Researcher: The target is a PilZ domain-containing protein from Aeromonas, possibly just one domain of it: MSTSEQSEPVGQEKSRYDPALPTGYDWRRHRRFILSGGGYKAQCSRRNWFLELLNPIPYVVVRDIAIGGIGILGAMRLKEGDELVIASPSGEMLRGLVVRSQPDPLFPKLYRTGIRLHRYPTAELFARWQSYIQPQDKADFDHECQVLKQVRGA

The starting design is a 70-residue minibinder: MSERLRRQIDGLNQRELRGRIASVRRMLRTTEEYLRRATSPEYAAVREMLESMARVLREILARWAAPADA

Predicted starting complex, target first:
């Protein structure tokens, strides 16, 4: 299906992020927001947390977000495919998969880790990050919330 | 699961217990070192995380290094 000039009159930016695509599709194309103040501390756990009694670091810093992903810094050494649950600013739990993890240059016992969410959050949930969005990014953030309302039907 | 953990604790020899405690102590030392380094405002969230980690690690040491008097 190629684009044609006959489709242009409806509006040229409506399909830049195709909200009808499956959850997680094109997660790397979503606008990422670097959080103000270096982010926030969040609770984090692995799916099989009963086996983690001797690795009891239940916190990470959430450094950036997108509607399809979360960037974190934490003490857990993680591998691609590991599954995590991470709290939003208001405590809702978000599930995702590790897509990369590498040591932090300044704190090499901490790891910078990219997480792909299993599904898009609701626009209401995503809006909970509003207070962490840098002033210059707020218009783009509001746009992403509108994209989520389209995809999730709200 | 708690039954498995209870058996682990009850059956641990002194060498195994000391090894686990030493590992937590090393992690606490690293955490405290990073707290001294993370002075820039851009690391405020990192500092908060490290403080929470240190608190958790100290609680573990108090629980695991204490005499079995529970």
């Amino acid at each position: 299906m190629s684009t044609s000039e006959q489709s242009e009159p409806v509006g040229q930016e409506k399909s830049r992020y195709d909200p009808a695509l499956p959850t997680g599709y094109d997660w790397r194309r979503h606008r990422r927001f670097i959080l103000s103040g270096g982010g926030y501390k969040a609770q984090c756990s692995r799916r099989n947390w009963f086996l983690e009694l001797l690795n009891p670091i239940p916190y990470v810093v959430v450094r950036d977000i997108a509607i399809g992903g979360i960037g974190i810094l934490g003490a857990m050494r993680l591998k691609e495919g590991d599954e995590l649950v991470i709290a939003s600013p208001s405590g809702e739990m978000l599930r995702g998969l590790v897509v990369r993890s590498q040591p932090d240059p300044l704190f090499p016992k901490l790891y910078r880790t990219g997480i792909r969410l299993h599904r898009y959050p609701t626009a209401e949930l995503f809006a909970r990050w509003q207070s962490y969005i840098q002033p210059q990014d707020k218009a783009d953030f509001d746009h992403e919330c509108q994209v989520l309302k389209q995809v999730r039907g709200a | 699961m708690s039954e498995r953990l209870r058996r682990q604790i009850d059956g641990l020899n002194q060498r195994e217990l000391r090894g686990r405690i030493a590992s937590v102590r090393r992690m606490l030392r690293t955490t405290e070192e990073y707290l001294r380094r993370a002075t820039s405002p851009e690391y405020a969230a990192v500092r908060e995380m490290l403080e929470s980690m240190a608190r958790v690690l100290r609680e573990i040491l108090a629980r695991w290094a204490a005499p079995a008097d529970a």

Where do they meet?

Modeller: All structures and binding effects here are predicted, not measured. The binder's third helix lies across target strand residues Tyr40, Lys41, Tyr59 to Val61 and Gly74. Its second helix and the following loop meet the target's Leu106 to Leu110 loop, while its N-terminal end reaches target Phe50 and Leu53.

Researcher: The first trial gives the binder isoleucine in place of Thr30, which touches target Lys109, and glutamine in place of Glu42, which grazes target Gly37 and Gly38. What happens?

Modeller: The pair is predicted to be tolerated, with the same contacts. The start remains the running best, since only improvements are carried forward.

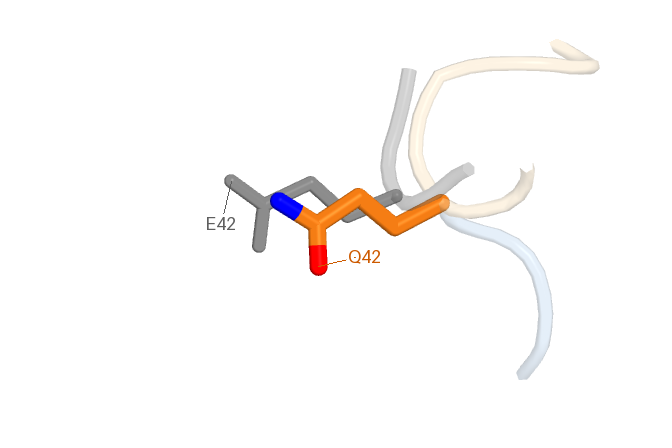
Glutamine in place of Glu42, with the old side chain gray, the new orange and target residues, whenever drawn, blue. Each close-up shows one of several predicted models, with close polar atoms joined by dashes; the description keeps to bonds found in a majority of the models.

Researcher: What about histidine in place of Met49, which sits on the third helix against target Tyr59, Val60, Val61, Gly74 and Leu110?

Modeller: The modelled interface deteriorates sharply, and no reliable binding arrangement emerges. A rigid, polar ring probably suits this hydrophobic patch less than flexible methionine does.

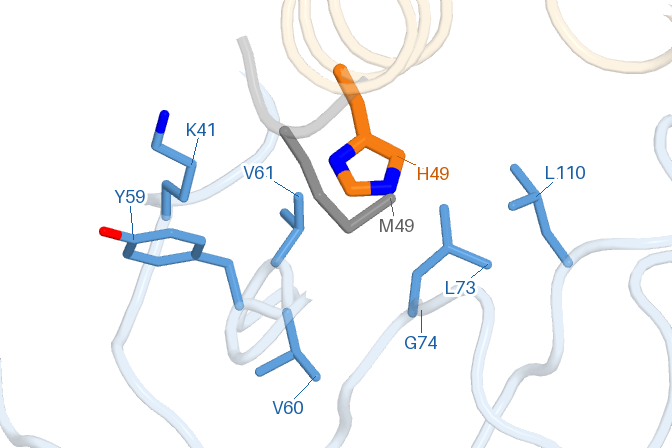
Histidine in place of Met49, with target Tyr59, Val61 and Leu110.

Researcher: And asparagine in place of neighbouring Leu50, which lacks steady target contact?

Modeller: That is predicted to be very damaging. The binder cannot be placed with confidence, perhaps because leucine supports its fold.

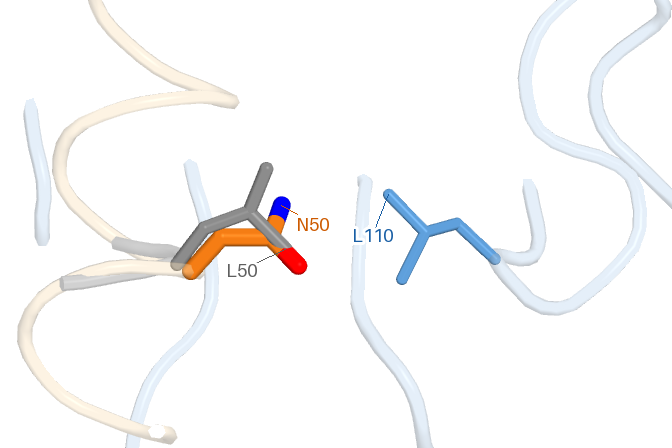
Asparagine in place of Leu50, overlaid on the earlier pose, with target Leu110.

Researcher: Further along that helix, methionine in place of Ile60, which touches target Pro56?

Modeller: Predicted affinity hardly moves. The contact disappears, suggesting it contributes little.

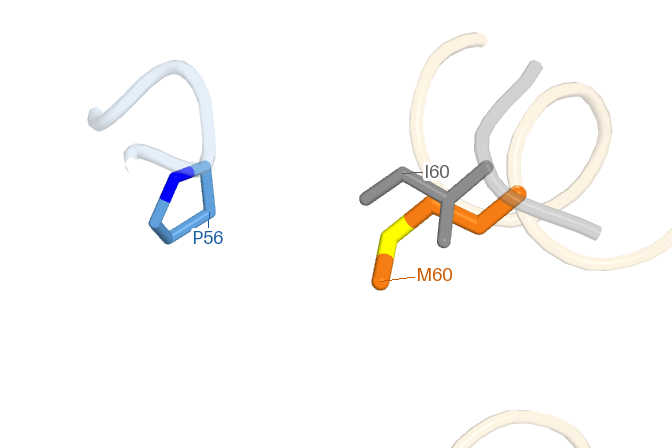
Methionine in place of Ile60, with target Pro56.

Researcher: On the second helix, asparagine in place of Tyr34? The tyrosine meets target Phe107, Lys109 and Leu110, and hydrogen-bonds to Lys109's backbone.

Modeller: The modelled interface improves, making this the running best. Asparagine keeps target Phe107 and bonds to the backbone of target Pro108. Binder Arg37 now reaches both, and binder Met49 gains target Lys41. The smaller side chain may let the helix settle against this loop.

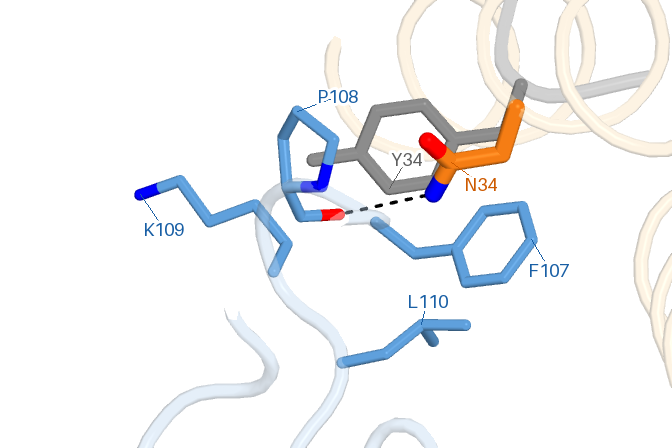
Asparagine in place of Tyr34, with target Phe107 to Leu110.

Researcher: On the third helix, glutamine in place of Ser52 and tryptophan in place of Val56? The serine hydrogen-bonds to target Lys41 and touches Tyr59; the valine grazes target Pro56 and Tyr59.

Modeller: Together they are predicted to weaken binding. Glutamine keeps only target Tyr59, while tryptophan meets target Pro56 and Pro58. Either the lost hydrogen bond or the added bulk could be responsible.

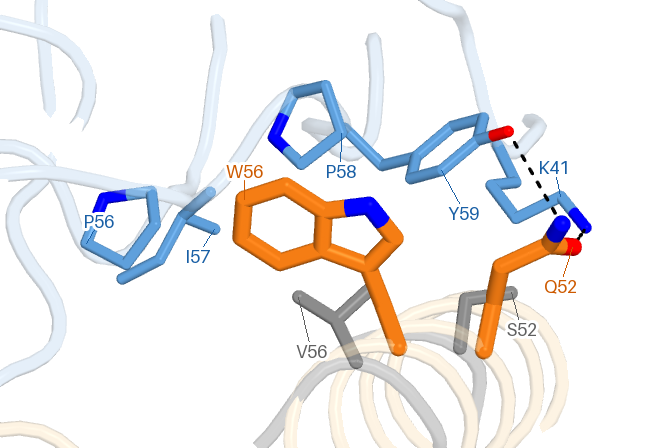
Glutamine in place of Ser52 and tryptophan in place of Val56, with target Lys41 and Pro56 to Tyr59.

Researcher: Early in that helix, threonine in place of Ala44, which brushes target Gly37?

Modeller: It is level by the score. That contact goes, as does binder Glu48's with target Lys41, so neither seems essential.

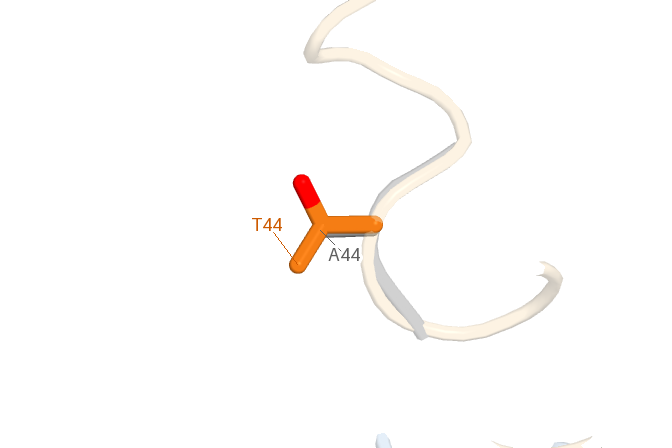
Threonine in place of Ala44.

Researcher: In the preceding loop, aspartate in place of Tyr43, which rests on target Leu106 and Phe107?

Modeller: The substitution is predicted to be tolerated, although aspartate only skims target Phe107.

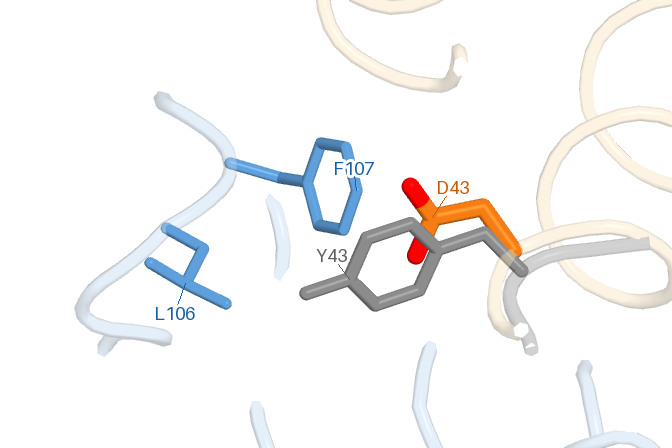
Aspartate in place of Tyr43, with target Leu106 and Phe107.

Researcher: And asparagine in place of that same Tyr43?

Modeller: Again, predicted affinity is about unchanged. Only a faint contact with target Phe107 remains, so the tyrosine ring looks dispensable.

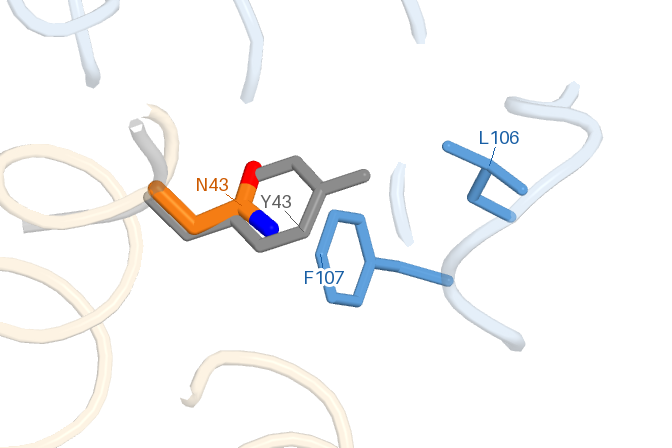
Asparagine in place of Tyr43, with target Leu106 and Phe107.

Researcher: What of isoleucine in place of Leu50, which now just reaches target Leu110?

Modeller: Predicted affinity is far lower. Losing that faint contact hardly explains it. Since asparagine also fares badly, the binder's internal packing may need leucine's shape as well as its hydrophobicity.

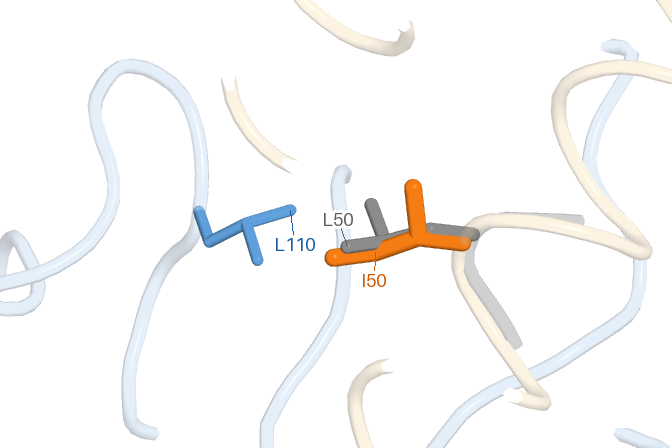
Isoleucine in place of Leu50, with target Leu110.

Researcher: How about leucine in place of second-helix Met27, which touches target Ile57, with valine in place of Tyr43, beside target Leu106 and Phe107?

Modeller: The pair is inferior by the score. Leucine keeps target Ile57, valine keeps only target Phe107, and binder Glu42 gains a backbone hydrogen bond with target Gly38. The earlier tolerance at position 43 casts suspicion on the leucine, but neither substitution is isolated.

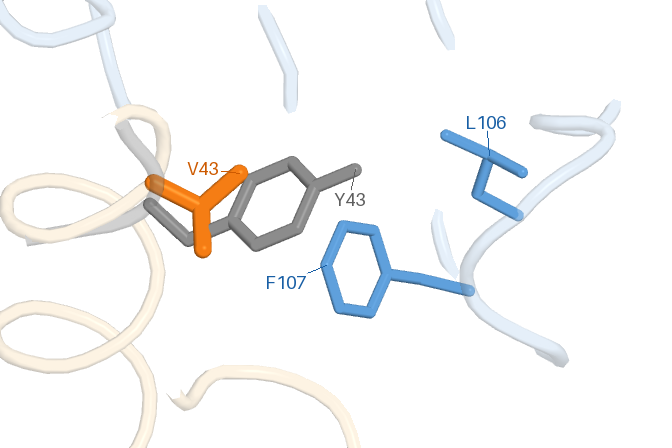
Valine in place of Tyr43, with target Leu106 and Phe107.

Researcher: Lysine in place of Glu48, which touches target Lys41, plus alanine in place of Met49, on the target's hydrophobic patch?

Modeller: These are predicted to weaken binding greatly, leaving no dependable pose. Alanine probably leaves the patch unfilled, and lysine may repel target Lys41; their effects cannot be separated.

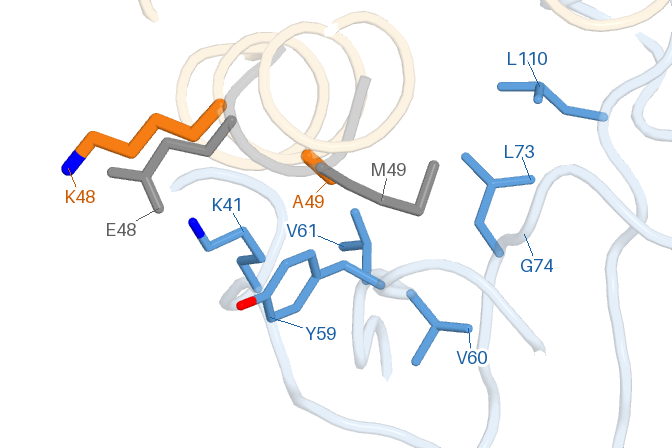
Lysine in place of Glu48 and alanine in place of Met49, with target Lys41, Tyr59 and Val61.

Researcher: Valine in place of Asn34, which touches target Phe107 and bonds to Pro108's backbone?

Modeller: The modelled interface deteriorates. Valine still meets target Phe107, but its side chain cannot hydrogen-bond, and binder Arg37 and Val46 lose their packing against that loop. The bond may hold this region in position.

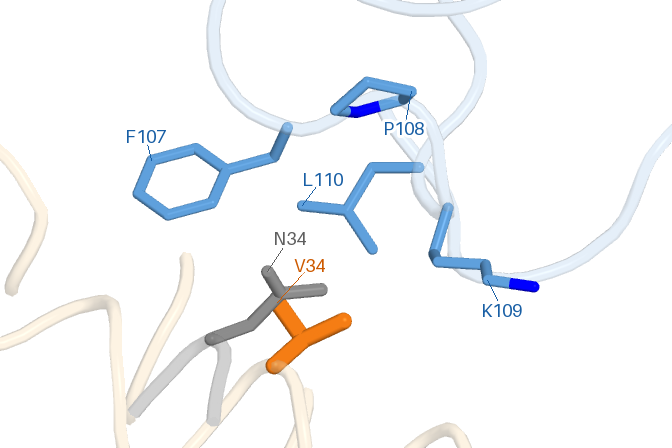
Valine in place of Asn34, with target Phe107 and Pro108.

Researcher: Aspartate in place of Val56, which lightly contacts target Pro56 and Tyr59?

Modeller: Predicted binding is much the same, so valine stays. Aspartate lies against target Tyr59 and hydrogen-bonds to it, perhaps only repaying the cost of shedding water.

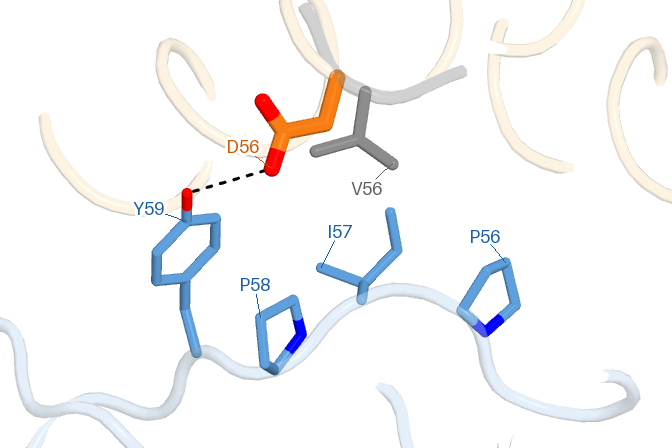
Aspartate in place of Val56, with target Pro56 to Tyr59.

Researcher: On the second helix, phenylalanine in place of Arg20, which grazes target Leu54?

Modeller: This is predicted to be advantageous and becomes the running best. The ring rests on target Leu53, and binder Ser2, Arg4 and Leu5 engage target Glu52. Binder Met49 loses target Lys41, and binder Met53 loses target Ala75. Covering the leucine with a ring may help seat the binder's N-terminal end.

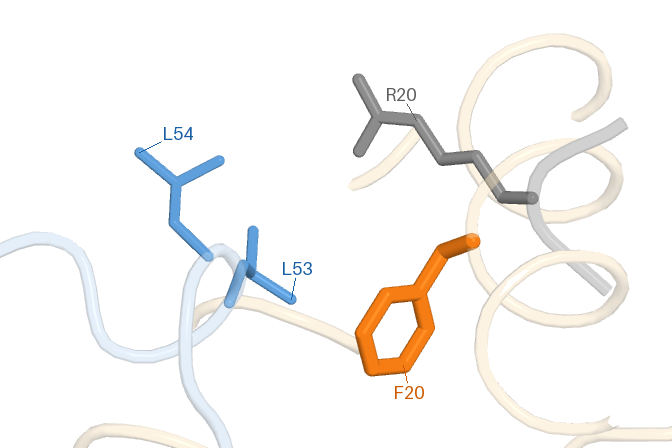
Phenylalanine in place of Arg20, with target Leu53 and Leu54.

Researcher: What about serine in place of Asn34, the partner of target Phe107 and Pro108?

Modeller: Predicted affinity is lower. Serine merely brushes target Phe107 and Lys109, and is probably too short for the backbone bond. Binder Arg37 also loses target Pro108, and binder Val56 loses target Ile57.

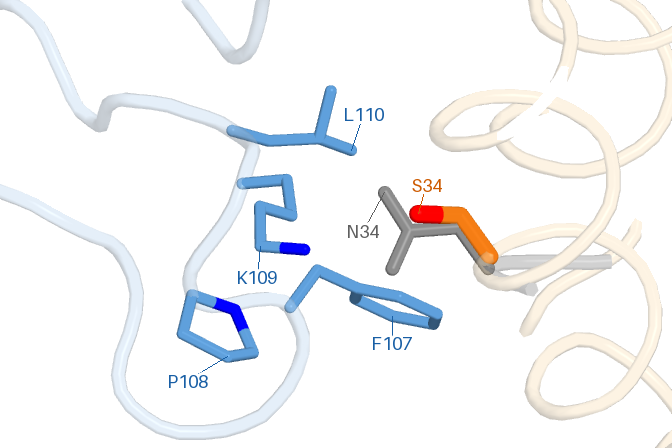
Serine in place of Asn34, with target Phe107 to Leu110.

Researcher: Aspartate in place of Ala38, a loop residue touching target Phe107, with isoleucine in place of Met49, which covers target Tyr59 to Val61 and Leu110?

Modeller: The pair is predicted to be severely damaging, and the binder's placement becomes uncertain. Branched isoleucine may fit the patch poorly, or aspartate's charge may be unwelcome beside target Phe107; this trial cannot distinguish them.

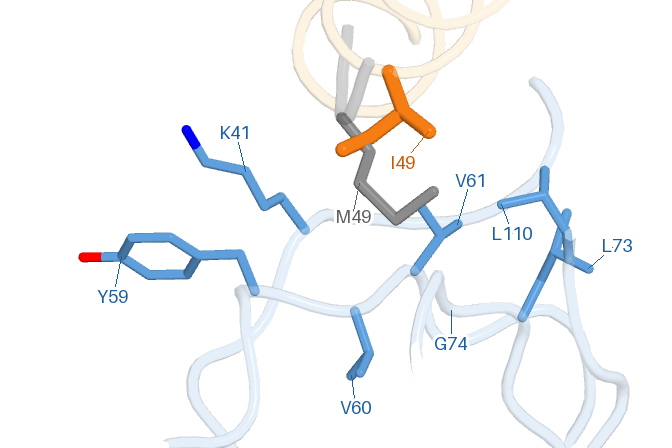
Isoleucine in place of Met49, with target Tyr59, Val61 and Leu110.

Researcher: And aspartate in place of Val56, now against target Ile57, with lysine in place of Pro67, which has no lasting contact with the target?

Modeller: The combination is superior by the score and becomes the running best. Aspartate hydrogen-bonds to target Tyr59. Binder Thr30 gains target Pro108, and binder Ala45 gains target Gly37 and Gly38, while binder Glu48 and Ser52 stop packing against target Lys41. Removing proline might steady the third helix's end, but lysine is not isolated here, and aspartate's neutral trial predates binder Phe20, so the credit is uncertain.

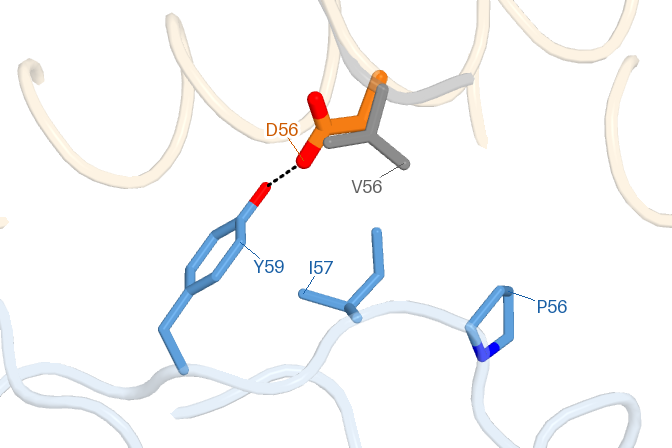
Aspartate in place of Val56, with target Pro56, Ile57 and Tyr59.

Researcher: What of methionine in place of Phe20, which rests on target Leu53?

Modeller: The modelled interface deteriorates greatly. Methionine still touches target Leu53, but binder Leu5 loses its backbone bond to target Glu52 and its contact with target Pro56, and binder Gln8 loses its bond to target Phe50's backbone. A flexible chain may brace the first helix less well than a rigid ring.

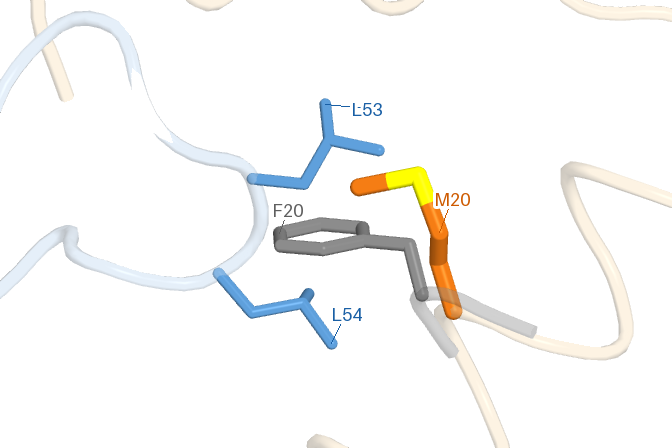
Methionine in place of Phe20, with target Leu53 and Leu54.

Researcher: Which design is best overall?

Modeller: The one carrying Phe20, Asn34, Asp56 and Lys67. It is far superior to the start by the score, and its interface is confidently predicted. Its sequence is: MSERLRRQIDGLNQRELRGFIASVRRMLRTTEENLRRATSPEYAAVREMLESMARDLREILARWAAKADA

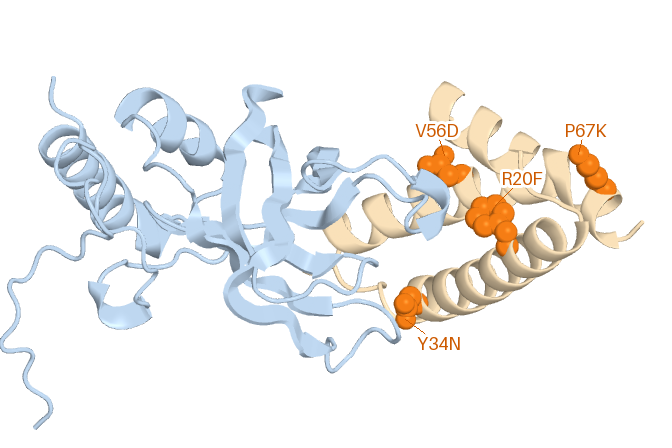
The whole final complex, with the target pale blue, the binder pale orange and side chains that differ from the start as orange spheres.

Researcher: So what does this target want from a binder?

Modeller: The predictions favor three anchors on the binder. Position 49 suits a long, flexible, hydrophobic methionine against target Tyr59 to Val61 and Leu110, with binder Leu50 probably supporting the fold beside it. Position 34 suits asparagine, compact yet able to hydrogen-bond to target Pro108's backbone. Position 20 suits an aromatic ring on target Leu53. Binder Asp56 and Lys67 are favored as a pair, while positions 43, 44 and 60 tolerate some change.

The predictions argue against histidine at 49, asparagine or isoleucine at 50, valine or serine at 34, and methionine at 20. Every pair that removes binder Met49, Met27 or Ser52 also fares worse, though the blame there cannot be assigned to one substitution.